Substitutions in a nanobody against an ArsR family transcriptional regulator

The surface that the nanobody covered on this ArsR family regulator, from the Bacteroidota/Chlorobiota group, comprised a loop rich in prolines and charged residues, parts of the neighboring helices and a tryptophan-bearing strand. All structures and binding effects described here were computed rather than measured, and they may be mistaken.

Target sequence: MNLRIATEIGKCLSNKIRFQILEWLKEPEKHFPPHETLKHFNDGVCVTYIQEKTGLSQSTISTYLTNMEKCGLLISTRHGKWSYLKRNEATIKAFTEYLT

Starting nanobody sequence: QVQLVESGGGLVQAGGSLRLSCAASGSTFSTYSMGWYRQAPGKQRDFLAVIYRDGSTYYADSVKGRFTISRDNAKNTAYLQMNSLKVEDTAVYYCAAWTPSRPPKFYWGQGTQVTVSS

Modelled complex:
Amino acid sequence: MNLRIATEIGKCLSNKIRFQILEWLKEPEKHFPPHETLKHFNDGVCVTYIQEKTGLSQSTISTYLTNMEKCGLLISTRHGKWSYLKRNEATIKAFTEYLT
Amino acid sequence: QVQLVESGGGLVQAGGSLRLSCAASGSTFSTYSMGWYRQAPGKQRDFLAVIYRDGSTYYADSVKGRFTISRDNAKNTAYLQMNSLKVEDTAVYYCAAWTPSRPPKFYWGQGTQVTVSS
């Protein structure tokens, strides 16, 4: 972790909805059903359920999730035609350690 | 479009049981995943249980072993059997239905109150 990467993470988290997504994904089973294809949360929550919960337009939420993945906060896994997102705990830990 | 109506809520003593029903109308019931959620005052709506179109189930850890979701496609109804109720289970309980589409459309009932007294 360096200042440049930490700054990009800070920019990504400067939005309430992007921050809220990270909080929901701490306890995905509390907030979301698992997608019927996997029936578990091992690879996270299906993108379509995250989109539905935010109530934002498809283009807005797609941009938000892409930015969170690119800055390293989220990990994407694909199973068939469905994409799943979970927290990147290593990145989150490195960011918090950098700040403290 | 599907319309959902919950029933079976009420007042029950801790340790007791209730069975909630969710009657669906207006669409082909067998094409939906059915779920139960609850919302206590001042809290977000929490996921509790789902029964998928293939009959398989998933439960949130907070209710696993105490709650059982089921469905009767002939009656267009989903059920939540709630056993060993605790004061912490006090909430408005909502039925939901959705299909695995992009994006999914969630349909919600108006909710039924469950109150667990000590």
């Amino acid at each position: 972790m360096n200042l440049r990467i930490a700054t990009e993470i800070g920019k990504c988290l400067s939005n309430k909805i992007r921050f809220q997504i990270l909080e929901w994904l701490k306890e995905p089973e509390k907030h979301f059903p698992p997608h019927e294809t996997l029936k578990h949360f091992n690879d996270g929550v299906c993108v379509t359920y995250i989109q539905e919960k935010t109530g934002l337009s498809q283009s807005t939420i797609s941009t938000y999730l892409t930015n969170m993945e690119k800055c390293g906060l989220l990990i994407s896994t694909r199973h068939g035609k469905w994409s799943y997102l979970k927290r990147n705990e290593a990145t989150i830990k490195a960011f918090t350690e950098y700040l403290t | 479009q599907v319309q959902l109506v919950e029933s079976g809520g009420g007042l029950v003593q801790a340790g007791g049981s209730l069975r909630l029903s969710c009657a669906a109308s207006g669409s082909t019931f067998s094409t939906y995943s059915m779920g139960w959620y609850r919302q206590a005052p001042g809290k977000q709506r929490d996921f509790l249980a789902v029964i998928y179109r293939d009959g398989s189930t998933y439960y949130a850890d907070s209710v696993k072993g105490r709650f059982t979701i089921s469905r009767d496609n002939a009656k267009n109804t989903a059920y939540l059997q709630m056993n060993s109720l605790k004061v912490e289970d006090t909430a408005v309980y909502y039925c939901a239905a959705w299909t695995p589409s992009r994006p999914p459309k969630f349909y919600w009932g108006q909710g039924t109150q469950v109150t667990v007294s000590s």

Residues are numbered sequentially along each chain, without an antibody numbering scheme. Each mutant carried one substitution in the binder and was compared with the parent sequence, meaning the best design up to that point.

1. Tyr52Leu, within CDR2 of the binder, was predicted to strongly disfavor binding. The tyrosine had hydrogen-bonded to the backbone of target Pro34 and rested against target Glu36 and Lys39. Leucine has neither a ring nor a hydrogen-bonding side chain, which may explain why the mutant could not be placed reliably on the target.

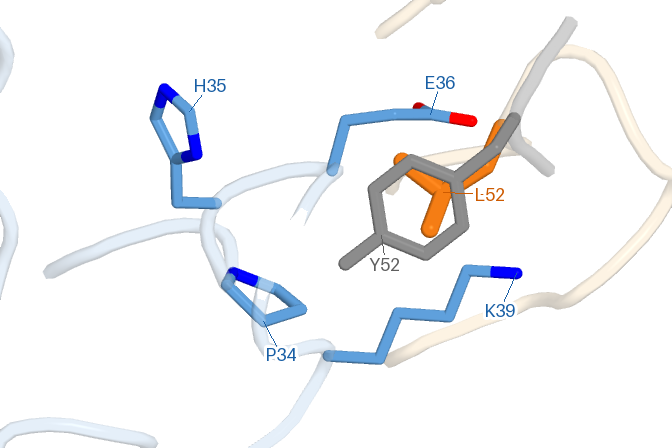
Binder Tyr52Leu is shown near target Pro34, Glu36 and Lys39, with the old side chain gray, the new one orange and target residues blue. In every panel, a dashed line is a polar contact in that particular model; only those that persist from model to model count as bonds in the text.

2. With Tyr58Val in place in CDR2, the binder appeared, in the model, to fall far short of the parent sequence. Tyr58 had lain against target Pro34 and Phe41, both good partners for an aromatic ring. No dependable complex emerged with valine, which was probably too short to cover them.

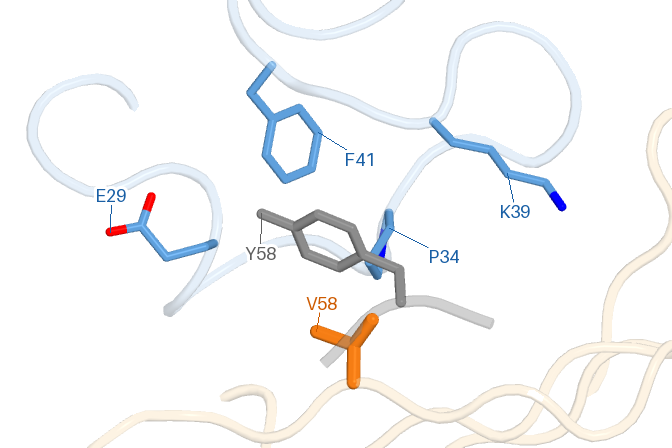
Binder Tyr58Val is shown near target Pro34 and Phe41.

3. Predicted binding, given Tyr58Asp, dropped sharply, and the binder's position became uncertain. Aspartate put a small, charged group where the ring had met target Pro34 and Phe41. Since nonpolar valine had also fared badly, the lost ring was a likelier common cause than the charge.

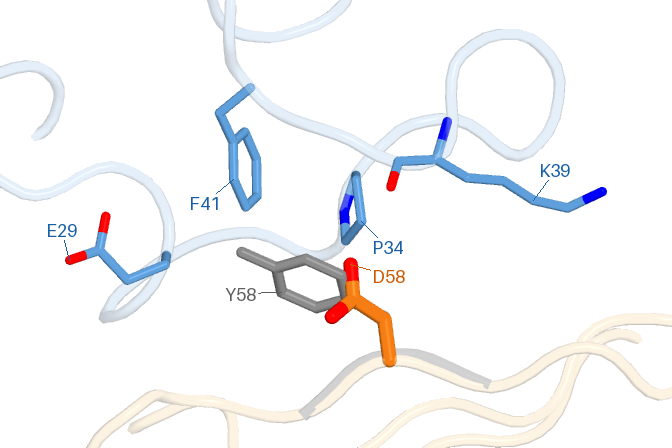
Binder Tyr58Asp, laid onto the earlier design's pose, is shown near target Pro34 and Phe41.

4. The CDR2 mutant Asp54Phe was classed by prediction as strongly affinity-reducing. Asp54 had formed a salt bridge with target Lys39. Phenylalanine offered that lysine bulk without an opposite charge, and no trustworthy binding arrangement was found.

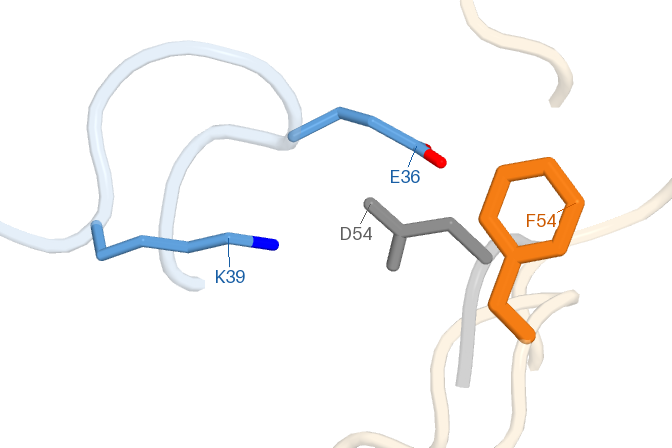
Binder Asp54Phe is shown near target Glu36 and Lys39.

5. The computation for Tyr52Ile indicated much weaker binding, with no well-defined complex. Like leucine, isoleucine could not supply the hydrogen bond to target Pro34, suggesting that nonpolar bulk beside target Glu36 and Lys39 was insufficient.

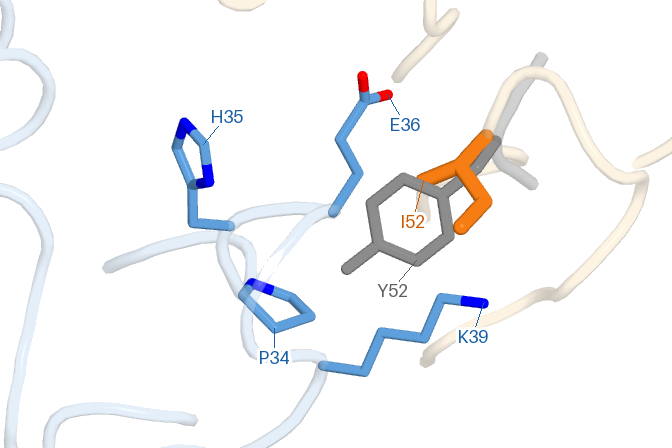
Binder Tyr52Ile is shown near target Pro34, Glu36 and Lys39.

6. Tyr52His was predicted to weigh heavily against binding, and the binder again lacked a reliable placement. Histidine is aromatic and can form hydrogen bonds, but it is shorter than tyrosine. It may have been unable both to reach the backbone of target Pro34 and to cover target Glu36 and Lys39.

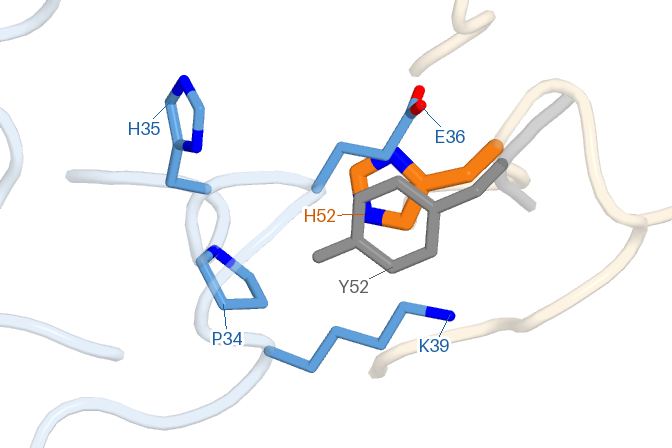
Binder Tyr52His is shown near target Pro34, Glu36 and Lys39.

7. With Phe106Leu in CDR3, the modelled binder greatly underperformed the parent sequence. Phe106 had lain against Tyr49 and Glu52 on a target helix. Leucine kept the nonpolar character but yielded no convincing complex, so this patch seemed to need a broad, flat side chain.

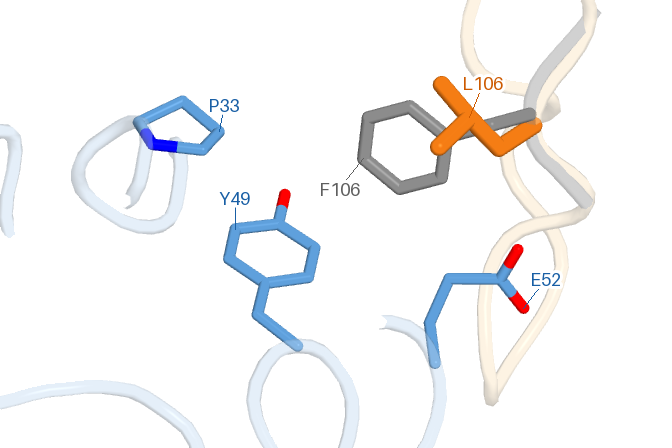
Binder Phe106Leu, laid onto the earlier design's pose, is shown near target Pro33, Tyr49 and Glu52.

8. Given Pro100Ala in CDR3, predicted binding stayed about level. Proline had touched target Glu36, whereas alanine touched target Trp82, and binder Phe47 lost contact with target Pro34. The proline ring was apparently dispensable, but with no clear gain the starting design remained the parent sequence.

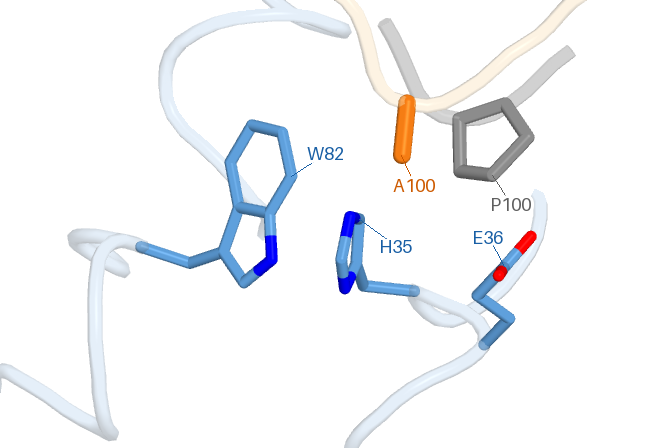
Binder Pro100Ala is shown near target Glu36 and Trp82.

9. Asp54Leu fell into the strongly affinity-reducing class of predictions, with no credible placement on the target. Leucine is close to aspartate in shape, yet it cannot form the salt bridge to target Lys39. Taken with the phenylalanine mutant, this pointed to the missing carboxylate more than to size.

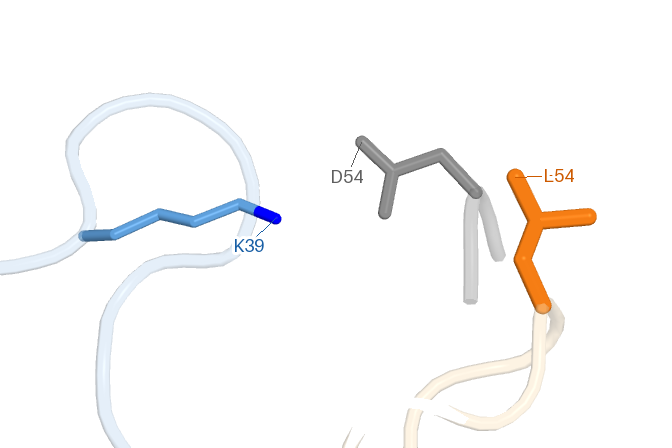
Binder Asp54Leu is shown near target Lys39.

10. Tighter binding was computed for Arg53Asn, in CDR2. Arginine had formed a salt bridge with target Glu36, while asparagine made no lasting contact with the target. Elsewhere, binder Arg102 gained contact with target Lys81 and lost it with target Thr48. These changes did not readily explain the gain, but the salt bridge was evidently not essential. This mutant became the parent sequence.

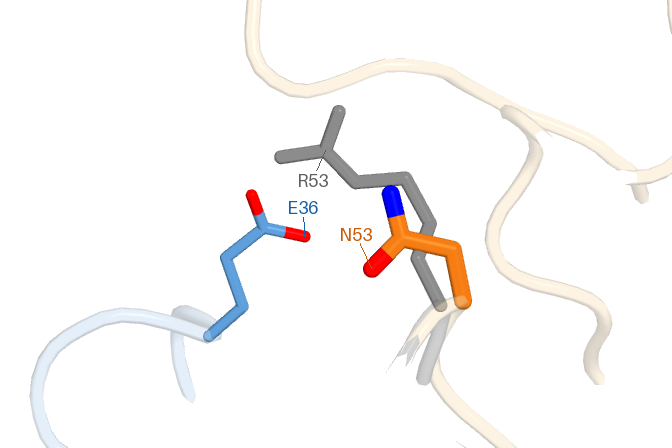
Binder Arg53Asn is shown near target Glu36.

11. Tyr52His, now in the Asn53 background, was predicted to strongly disfavor binding. The tyrosine had still bonded to target Pro34 and lain against target Glu36 and Lys39, and histidine once more gave no reliable complex. Changing the neighboring residue had not relaxed this position's apparent requirements.

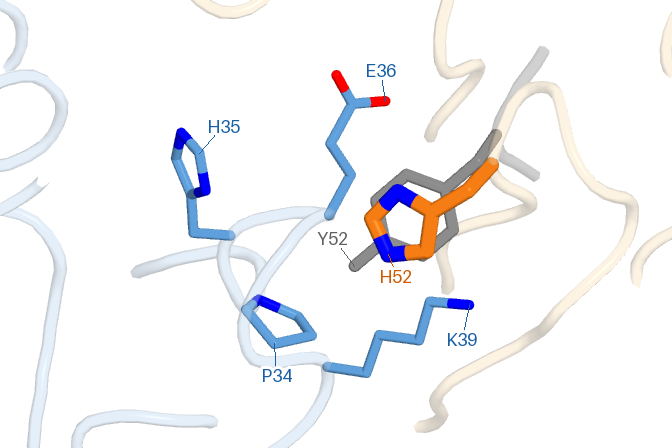
Binder Tyr52His is shown near target Pro34, His35, Glu36 and Lys39.

12. With Tyr52Val in place, the binder was predicted to trail the parent sequence by a wide margin, and its position was unresolved. Valine was the smallest replacement tried here and could not hydrogen-bond to target Pro34 through its side chain. All four replacements were consistent with a need for tyrosine's combination of reach, ring and hydroxyl.

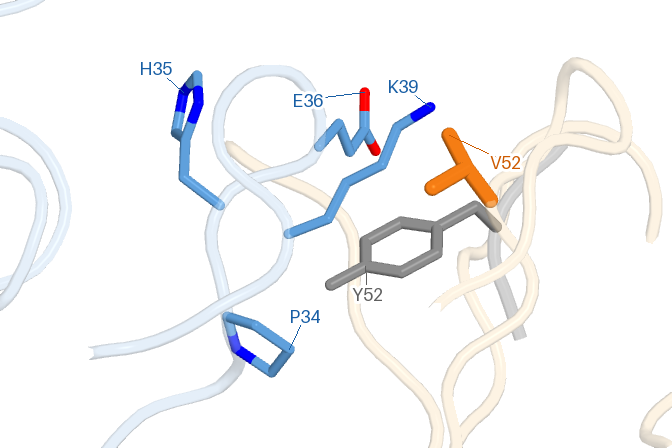
Binder Tyr52Val is shown near target Pro34, Glu36 and Lys39.

13. Modelled binding rose with Ser33His, in CDR1. Serine had hydrogen-bonded to target Glu36, and histidine instead laid its ring against that residue, perhaps fitting it more closely. Binder Arg102 regained target Thr48 and binder Pro103 picked up target Gln51, while binder Asp46 lost contact with target Lys30. His33 joined Asn53 in the parent sequence.

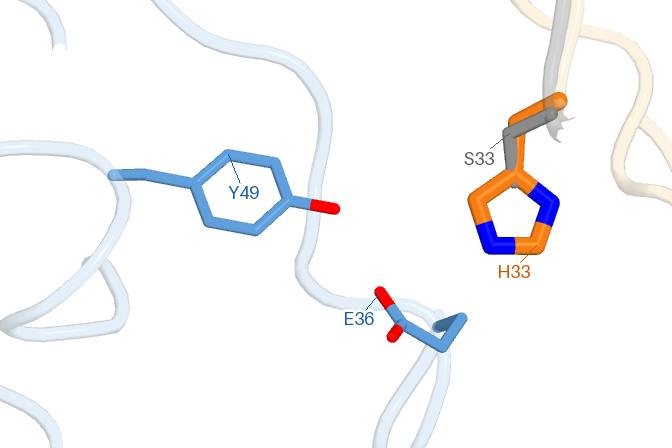
Binder Ser33His is shown near target Glu36 and Tyr49.

14. The predicted classification of Ser56Tyr, in CDR2, was affinity-reducing. Serine had both touched and hydrogen-bonded to target Lys39. Tyrosine kept the contact but lost the bond, presumably because its hydroxyl sat too far from the backbone to meet the lysine's amino group.

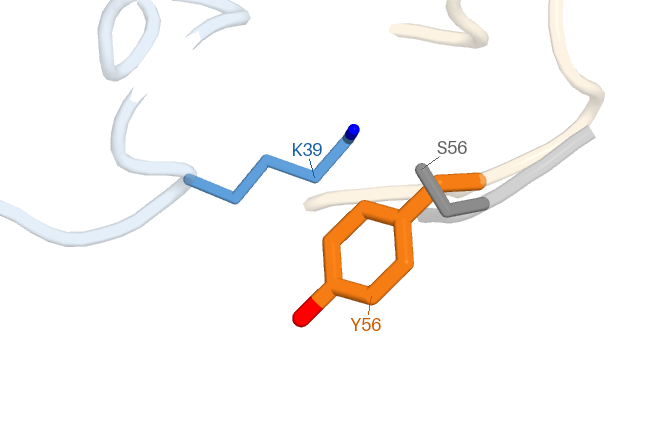
Binder Ser56Tyr is shown near target Lys39.

15. For Trp98Ile, in CDR3, the calculation gave far weaker binding and no dependable complex. Tryptophan had touched both target Pro33 and Tyr49 and hydrogen-bonded to the latter, linking the target's loop and helix. Isoleucine probably lacked the breadth to span them, and its side chain could not form the bond.

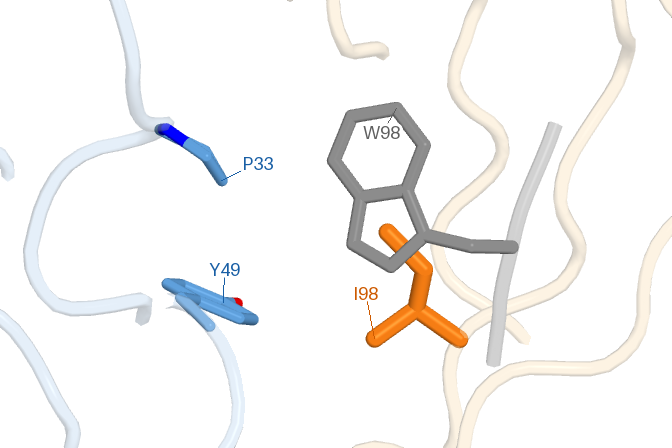
Binder Trp98Ile is shown near target Pro33 and Tyr49.

16. Pro103Leu, within CDR3, had a roughly neutral predicted influence on binding. Proline had rested on target Gln51 and Glu52, whereas leucine reached target Gln58. Binder Pro100 lost contact with target Glu36, and binder Arg102 lost both target Thr48 and its hydrogen bond to the backbone of target Lys81. This part of CDR3 seemed able to trade contacts at little cost. The parent sequence was retained.

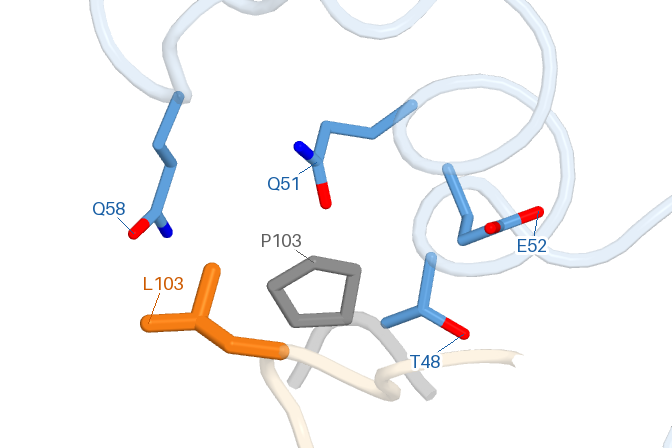
Binder Pro103Leu is shown near target Gln51, Glu52 and Gln58.

17. With Phe106Trp in place, the binder was predicted to outbind the parent sequence. By this stage phenylalanine touched only target Glu52, while tryptophan covered target Tyr49 as well. New hydrogen bonds joined binder His33 to target Glu36, binder Trp108 to target Glu52, and binder Arg45 to target Lys53 through a backbone group. Binder Phe47, Pro100 and Arg102 lost their contacts with target Pro34, Glu36 and Thr48, respectively. Together with the leucine mutant, this suggested that the helix favored a broad aromatic face. Trp106 was carried forward.

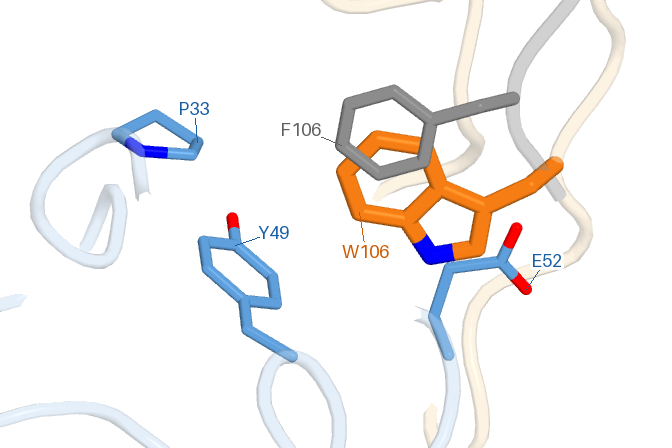
Binder Phe106Trp is shown near target Pro33, Tyr49 and Glu52.

18. Given Pro100Asn, predicted binding fell. Proline had only grazed target Glu36 and Trp82, whereas asparagine lay against both and hydrogen-bonded to target His35 and Glu36. Binder Pro104 also gained target Gln51, and binder Trp106 gained target Pro33. The richer contacts left the decline unexplained. Since alanine had been tolerated in an earlier background, the cost of burying a polar amide was one possible cause.

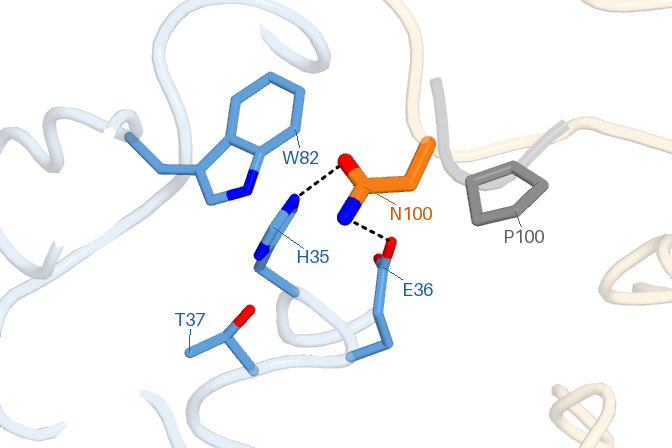
Binder Pro100Asn is shown near target His35, Glu36 and Trp82.

19. The mutant His33Thr was predicted to be strongly affinity-reducing. Histidine had both covered and hydrogen-bonded to target Glu36. Threonine scarcely reached it, and a regained contact between binder Pro100 and that glutamate did not compensate. The original serine had made a hydrogen bond here despite being small, so threonine's branched shape may have added to the penalty of losing the ring.

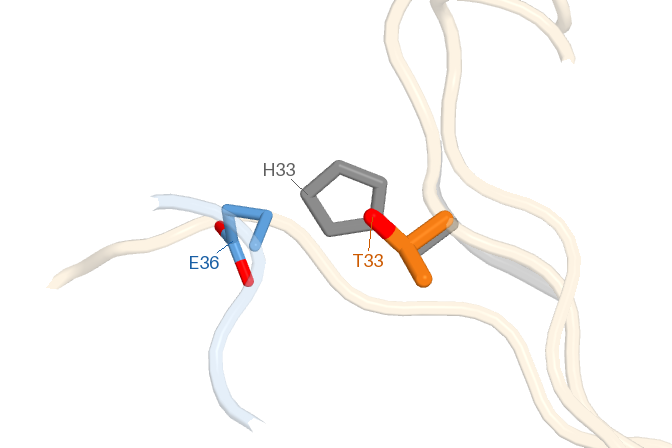
Binder His33Thr is shown near target Glu36.

The best design overall was mutant 17, which combined Ser33His, Arg53Asn and Phe106Trp. It was predicted to bind far better than the starting nanobody, and its interface was modelled with confidence.

Final nanobody sequence: QVQLVESGGGLVQAGGSLRLSCAASGSTFSTYHMGWYRQAPGKQRDFLAVIYNDGSTYYADSVKGRFTISRDNAKNTAYLQMNSLKVEDTAVYYCAAWTPSRPPKWYWGQGTQVTVSS

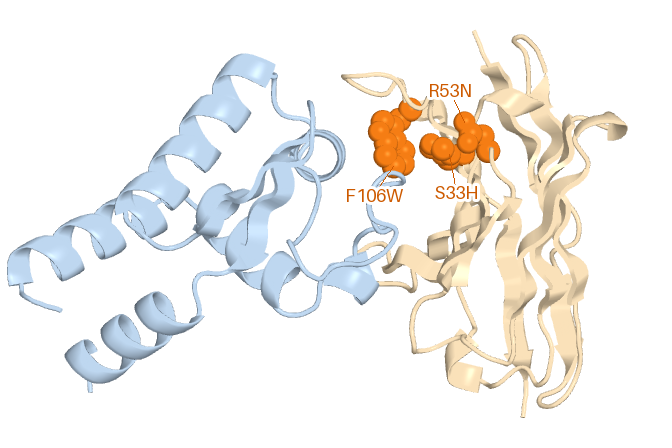
The whole final complex is shown with the target pale blue, the binder pale orange and the side chains that differ from the start as orange spheres.

On this target, the predictions favored aromatic side chains over the loop and the adjacent helix. Binder Tyr52 and Tyr58 carried the interface around target Pro34, Trp98 linked target Pro33 to Tyr49, and Trp106 covered target Tyr49 and Glu52. Charged target residues called for particular polar partners: a carboxylate at binder position 54 and a small hydroxyl side chain at 56 for Lys39, and histidine at 33 for Glu36. Binder framework residues Gln44, Arg45, Phe47, Asp61 and Trp108 added hydrogen bonds, although their importance was untested.

The predictions argued against smaller side chains at binder positions 52, 58, 98 and 106, nonpolar ones at 54, tyrosine at 56 and threonine at 33. Positions 100 and 103 tolerated alanine and leucine, respectively. Extra polar contacts were no guarantee of tighter predicted binding, since asparagine was favored at 53, where it gave up a salt bridge, and disfavored at 100, where it added hydrogen bonds.